# Substitutions in a minibinder against a Zobellia arsenate reductase family protein

The target was an arsenate reductase family protein from Zobellia.

Target sequence: MPELATSEYEIILYYNPSRASAEKTLAYAIGEGLPVRDVDILKNIFTGTQLEELAERLSVTLEGLVNKEHPDFPSQFNDANLSDNDWIKLLRKSPKYIKEPIAIRGHKSIFVETPSDLSRL

Starting binder sequence: SERERERAYLEALKAQLIAQYLAFFRRRFAVERAPGGDPEEARALKEIQDILKDGVQEVNRRLAAL

Predicted complex (target, then binder):
């Protein structure tokens, strides 16, 4: 899809299922009765256009979408001065470096730092 | 009291249902990521997750009624 999936009713949760934060976030959502739709970001690769929209929604740069704290993140990129297109290429090639979880409901978009952040949507 | 015992039972049941939901989530993820993983198996696991989610919602309704 050329645009990010959104819903005024459902929380669209973009996540890496191999991370413990995904399970904690899902447990919170299910326990609170929040309508959540989970999207595996390693299986459903964002397009460049979708990454740009995501950055805009979250009020960050493309670089701001990058989890540089990921244990496998190449150290040569820690201080790199990459273009937006270079960051897009990196995140499309290696989506495991995307900061997650990300939750979207209607016009609200957040990084989920604690599971209770979902209640702000 | 009877109300307190029912609440404790429902909270325990809720925790069990959430734990089962997460167990089936992990199984679905393993199927979806496996080379040659069966999409029909992943869909069946998702259906079980949805049933468990509905169960949690029913327990929430019961808790709210106490």
């Amino acid at each position: 899809m050329p645009e990010l999936a959104t819903s005024e009713y459902e929380i669209i949760l973009y996540y890496n299922p191999s991370r413990a934060s995904a399970e904690k976030t899902l447990a919170y959502a299910i326990g609170e009765g929040l309508p959540v739709r989970d999207v595996d970001i390693l299986k459903n690769i964002f397009t460049g256009t979708q990454l740009e929209e995501l950055a805009e929604r979250l009020s960050v740069t493309l670089e701001g979408l990058v989890n540089k704290e990921h244990p496998d993140f190449p150290s040569q990129f820690n201080d790199a001065n990459l273009s937006d297109n270079d960051w897009i290429k990196l995140l499309r090639k290696s989506p495991k470096y995307i900061k997650e979880p990300i939750a979207i409901r209607g016009h609200k978009s957040i990084f989920v730092e604690t599971p209770s952040d979902l209640s702000r949507l | 009291s009877e109300r307190e015992r029912e609440r404790a039972y429902l909270e325990a049941l809720k925790a069990q249902l959430i734990a089962q939901y997460l167990a089936f989530f992990r199984r679905r993820f393993a199927v979806e990521r496996a080379p040659g993983g069966d999409p029909e198996e992943a869909r069946a696991l998702k259906e079980i997750q949805d049933i468990l989610k509905d169960g949690v919602q029913e327990v929430n309704r019961r808790l709210a009624a106490l």

All structures and binding effects described here, however plausible, were computed rather than measured.

## Round 1: Val56Ile

The Val56Ile variant was expected to bind less tightly than the starting design, which remained the baseline. In the binder's second helix, isoleucine met target Ile30 as valine had, but binder Lys53 lost its contact with that residue. The extra methyl group may have crowded their shared site.

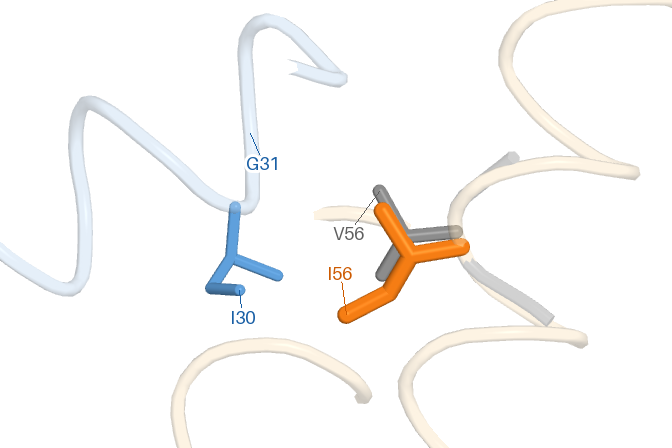
Val56Ile near target Ile30 and Gly31, with the old side chain gray, the new one orange and target residues blue. Here and below, any dashes link polar atoms that lie close in one sampled model; a bond that most other predictions lack is treated as absent in the text.

## Round 2: Glu32Asn/Lys53Arg

Glu32Asn/Lys53Arg was predicted to leave the binder better able to bind, and became the baseline. In the first helix, Glu32 had only grazed target Lys43, whereas asparagine lay against it and formed a hydrogen bond. Arg53 kept lysine's contact with target Ile30. The hydrogen bond may have helped, but neither substitution was tested alone.

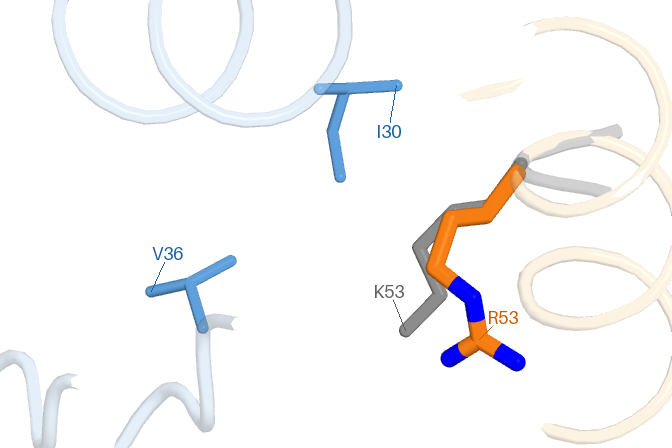
Lys53Arg beside target Ile30 and Val36.

## Round 3: Arg33Glu

With Arg33Glu, the modelled binder bound less readily, and the substitution was dropped. Arginine had rested against target Leu42 from the first helix. Glutamate instead placed a negative charge near target Asp40, suggesting repulsion between the carboxylates.

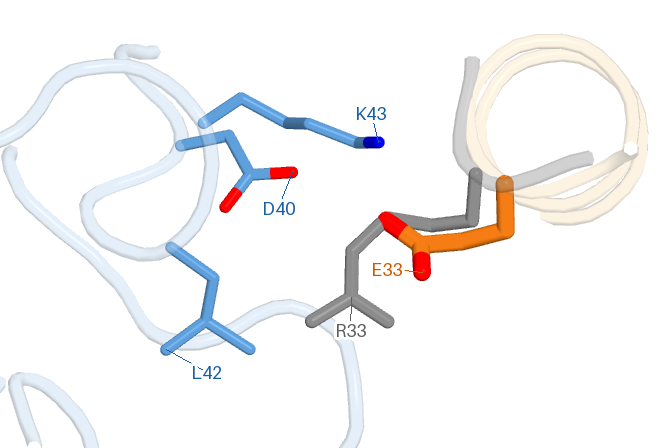
Arg33Glu with target Asp40, Leu42 and Lys43.

## Round 4: Phe29Ala

Modelled in complex with the target, the Phe29Ala variant appeared to be a stronger binder and was carried forward. The first-helix phenylalanine had leaned on Pro17 in a target loop, which alanine only brushed. Reduced contact did not explain the gain, although the bulky ring may have hindered seating.

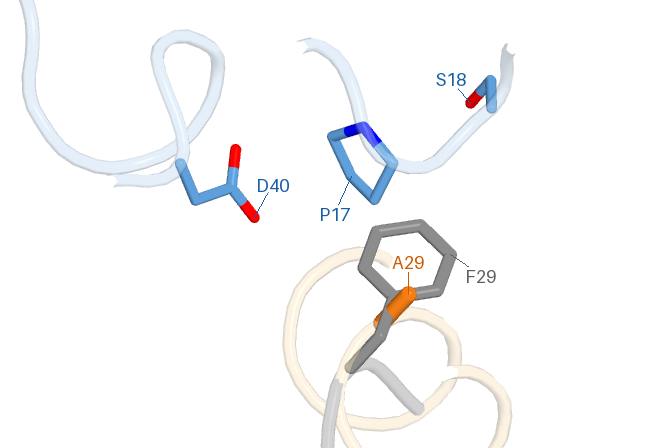
Phe29Ala near target Pro17, Ser18 and Asp40.

## Round 5: Ile18Trp/Asn32Lys

Against the baseline, predicted binding for Ile18Trp/Asn32Lys was far weaker, and the pair was discarded. In the first helix, Ile18 had contacted target Ala27 and Asn32 had met target Lys43, but the variant could not be placed reliably. Tryptophan's bulk, repulsion between the lysines, or both could have been responsible.

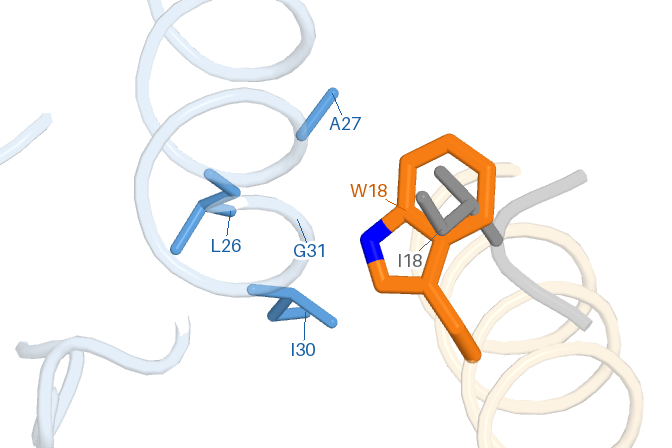
Ile18Trp with target Leu26, Ala27, Ile30 and Gly31.

## Round 6: Tyr21Phe/Phe25Val

The Tyr21Phe/Phe25Val variant was expected to bind far less tightly than the baseline and was not kept. In the first helix, Phe21 retained target Ile30 and added Leu26. Phe25 had spanned target Tyr15, Glu23 and Leu26, whereas valine reached only Leu26. Binder Leu22 also lost target Glu23, although binder Arg53 gained a hydrogen bond to the target's Val36 backbone. Reduced aromatic coverage was a plausible cause, inseparable here from loss of the tyrosine hydroxyl.

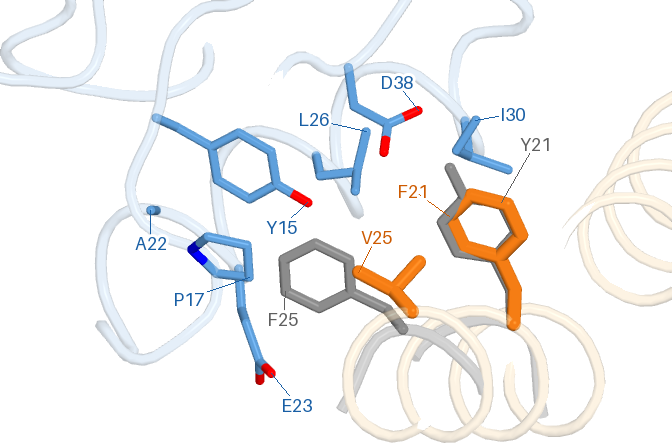
Tyr21Phe/Phe25Val among target Tyr15, Glu23, Leu26 and Ile30.

## Round 7: Ile18Met/Val56Ile

Ile18Met/Val56Ile was predicted to leave the binder much less able to bind, so the baseline stood. Binder residue 18 shifted from target Ala27 to Gly31, and binder Leu22 from target Glu23 to Ala27. Ile56 still touched target Ile30, but binder Arg53 no longer did, and binder Asn60 lost its hydrogen bond to the target's Gly31 backbone. The loss at position 53 echoed round 1, suggesting that Ile56 contributed.

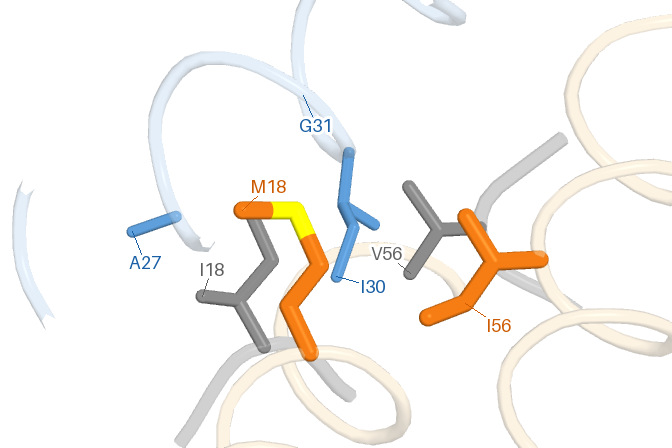
Ile18Met/Val56Ile beside target Ala27, Ile30 and Gly31.

## Round 8: Gln16Asp/Arg33Ala/Glu47Arg

Carrying Gln16Asp/Arg33Ala/Glu47Arg, the modelled binder bound more readily and became the baseline. Positions 16 and 33 in the first helix and 47 in the second made no persistent target contact in either the preceding baseline or the variant. The contacts therefore left the gain unexplained, and no single substitution could be credited.

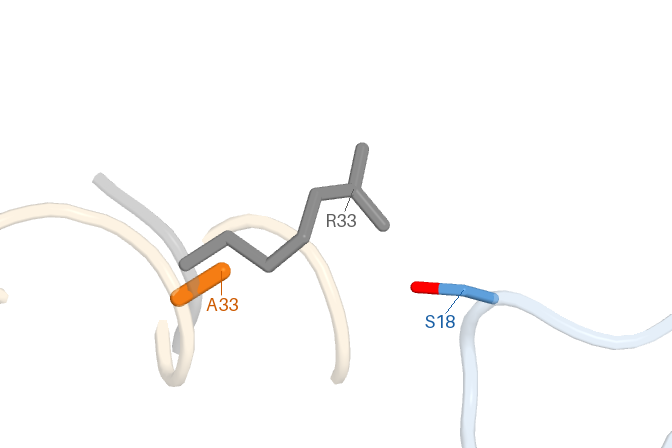
Arg33Ala with target Ser18.

## Round 9: Ile18Ala/Leu22His

Modelled with the target, Ile18Ala/Leu22His appeared to be a far weaker binder and was rejected. The first-helix residues Ile18 and Leu22 had lain against target Ala27 and Glu23, respectively, and the variant had no dependable binding geometry. Shortening one side chain and making the other more polar probably eroded nonpolar packing.

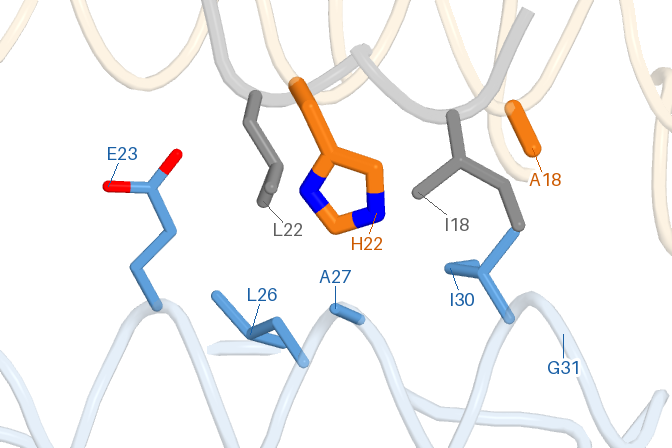
Ile18Ala/Leu22His near target Glu23, Leu26, Ala27 and Ile30.

## Round 10: Lys14Glu/Phe25Trp/Asn60Asp

Relative to the baseline, computed binding for Lys14Glu/Phe25Trp/Asn60Asp was far weaker, and none was retained. Lys14 in the first helix and Asn60 in the second had hydrogen-bonded to the target's Gly31 backbone. The binder now sat differently, with both new carboxylates forming salt bridges to target Lys24. Residue 25 exchanged target Tyr15, Glu23 and Leu26 for Ile30 and Asp38. Replacing hydrogen-bond donors with acceptors may have released the original arrangement.

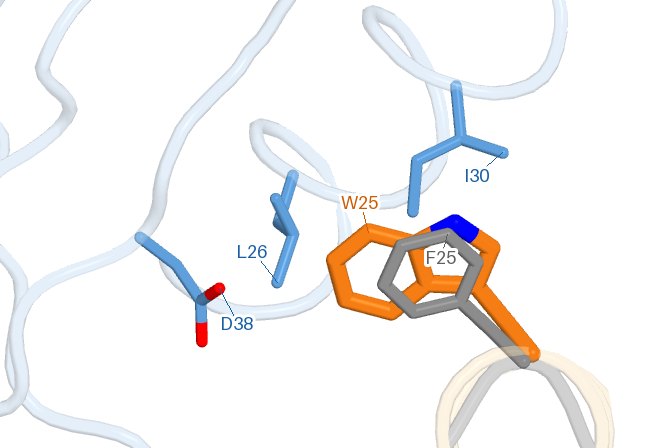
Phe25Trp with target Leu26, Ile30 and Asp38, the old binder superimposed on the new pose.

## Round 11: Gln20Ala/Asn60Glu

The Gln20Ala/Asn60Glu variant was expected to bind much less tightly than the baseline and was set aside. Its position on the target was uncertain. Gln20, in the first helix, had made no lasting contact, so the likelier cause was that glutamate could not donate asparagine's hydrogen bond to target Gly31, though this was not isolated.

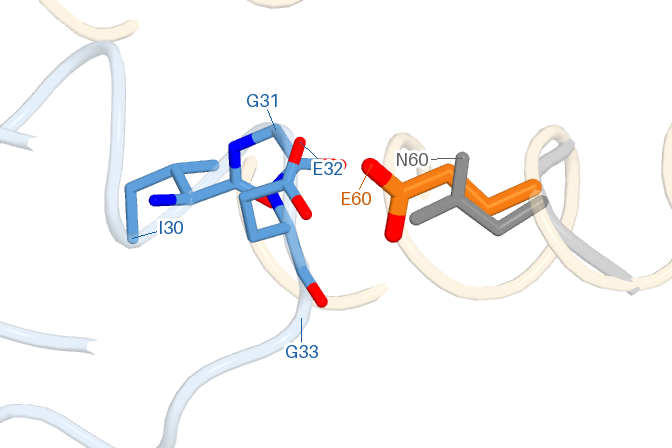
Asn60Glu near target Ile30, Gly31, Glu32 and Gly33, the variant superimposed on the earlier design's pose.

## Round 12: Asn32Trp

Asn32Trp was predicted to leave the binder far less able to bind, and asparagine stayed. Tryptophan preserved contact with target Lys43 but lost the hydrogen bond. This loop site apparently suited a compact polar partner better than a large ring.

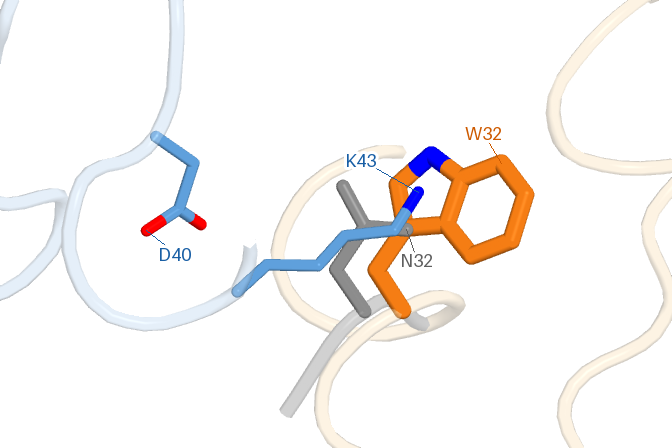
Asn32Trp beside target Asp40 and Lys43.

## Round 13: Tyr21Met

With Tyr21Met, the modelled binder bound much less readily, leaving the baseline unchanged. Tyrosine had covered target Ile30, and no reliable complex emerged with methionine. A flexible chain probably could not replace the ring's broad, rigid surface.

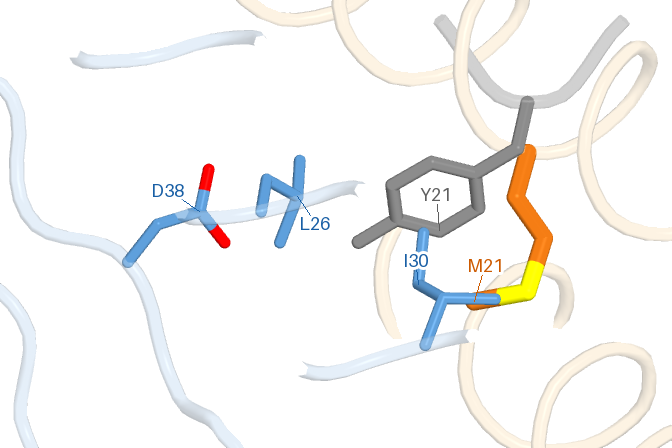
Tyr21Met with target Leu26, Ile30 and Asp38.

## Round 14: Asn60His

In the modelled complex, Asn60His appeared to be a much weaker binder and was not adopted. Histidine moved the backbone hydrogen bond from target Gly31 to target Glu32 and lay against that residue and Gly33, while binder Ile18 lost target Ala27. The larger side chain may have displaced the binder enough to loosen packing elsewhere.

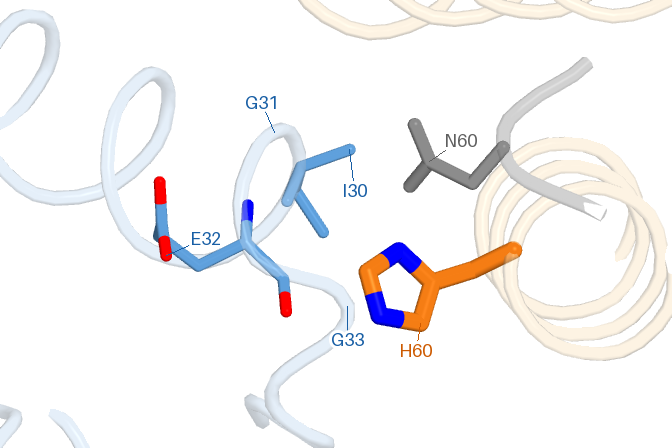
Asn60His alongside target Ile30, Gly31, Glu32 and Gly33.

## Round 15: Phe25Trp

Compared with the baseline, predicted binding for Phe25Trp was weaker, so phenylalanine stayed. Tryptophan kept target Tyr15, Glu23 and Leu26, added Ala22 and hydrogen-bonded to Asp38. Binder Tyr21 also reached target Leu26, and the binder's Asn32 backbone gained a hydrogen bond to target Lys43. These additions did not explain the decline, which might have reflected strain from the larger ring.

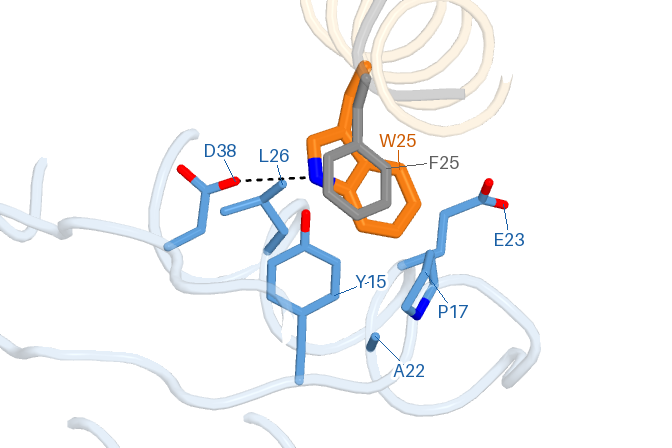
Phe25Trp among target Tyr15, Ala22, Glu23, Leu26 and Asp38.

## Round 16: Ala23Ser/Arg28Ala/Arg53Lys

The Ala23Ser/Arg28Ala/Arg53Lys variant was expected to bind far less tightly than the baseline and was discarded. In the first helix, position 23 made no stable contact either way, while Arg28Ala removed a salt bridge to Asp38 on a target strand. Lys53 still met target Ile30. Binder Lys46 now paired with target Asp38, apparently without compensating for the combined changes.

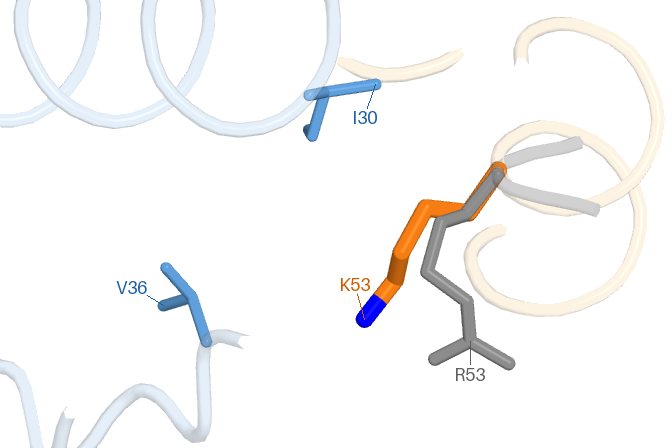
Arg53Lys near target Ile30 and Val36.

## Round 17: Lys14Glu/Arg26Leu

Lys14Glu/Arg26Leu was predicted to leave the binder much less able to bind and was rejected. Lys14 had touched target Gly31 and hydrogen-bonded to its backbone, while Arg26, also in the first helix, had lain against target Glu23 in a salt bridge. The variant lacked a trustworthy placement, plausibly because neither replacement could supply those polar interactions.

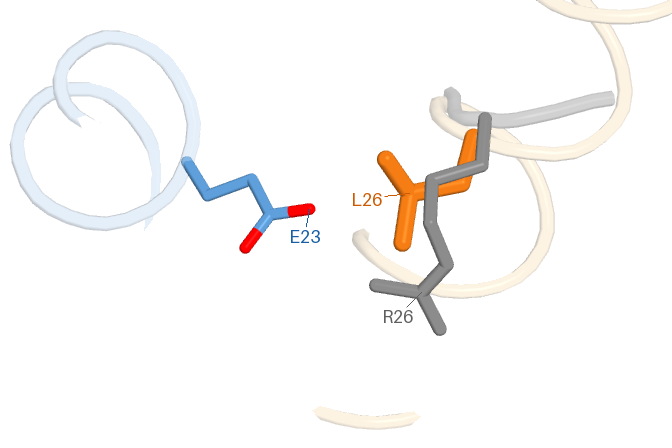
Arg26Leu beside target Glu23.

## Round 18: Asn32Val/Arg53Gln

Bearing Asn32Val/Arg53Gln, the modelled binder bound less readily, and the baseline was retained. Val32 and Gln53 maintained contact with target Lys43 and Ile30, respectively, but valine could not form asparagine's hydrogen bond. That loss resembled round 12, although Gln53 may also have contributed.

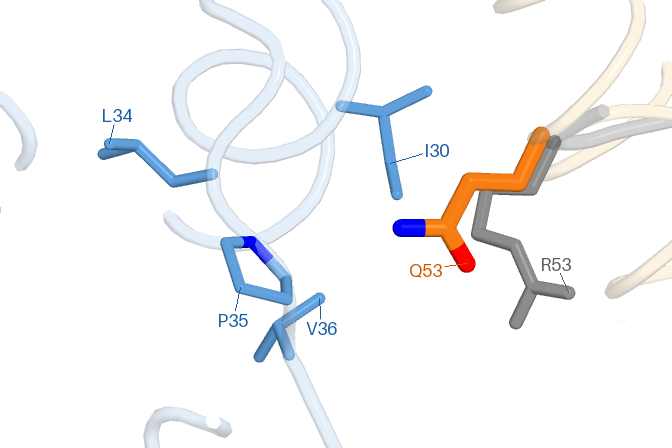
Arg53Gln with target Ile30, Leu34, Pro35 and Val36.

## Combined design: Gln16Asp/Phe29Ala/Glu32Asn/Arg33Ala/Glu47Arg/Lys53Arg

The best design came from round 8 and included the substitutions from rounds 2 and 4. It was predicted to bind far better than the starting design, with a confidently modelled interface.

Final binder sequence: SERERERAYLEALKADLIAQYLAFFRRRAAVNAAPGGDPEEARALKRIQDILRDGVQEVNRRLAAL

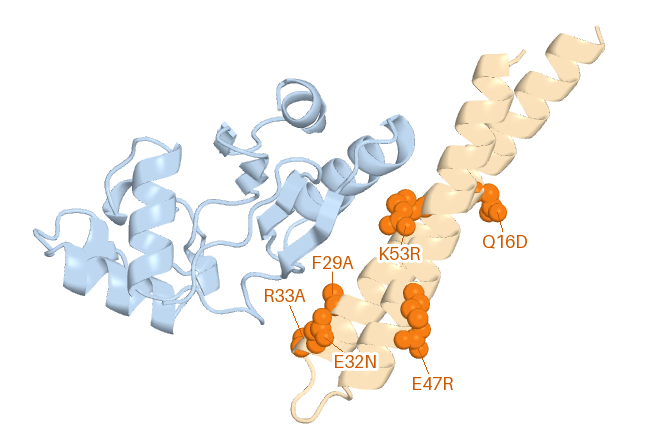
The whole final complex, with the target pale blue, the binder pale orange and side chains that differ from the start as orange spheres.

## What the predictions favored

Along the target's helical surface from Glu23 to Gly31, the predictions favored closely fitted nonpolar side chains on the binder: aliphatic Ile18, Leu22 and Val56, and aromatic Tyr21 and Phe25. Binder Arg53 joined the packing around target Ile30.

Around this patch, they favored hydrogen-bond donors at binder Lys14 and Asn60 for the target's Gly31 backbone, positive Arg26 and Arg28 for target Glu23 and Asp38, and compact, polar Asn32 for target Lys43. Alanine was preferred to phenylalanine at binder position 29, opposite target Pro17. Support for positions 14, 18, 22, 26, 28 and 53 came only from combined substitutions and was less direct.

The predictions disfavored acidic residues at binder positions 14, 33 and 60, added bulk at 25, 32, 56 and 60, and variants lacking the ring at 21 or 25. Extra contacts alone did not ensure better predicted binding.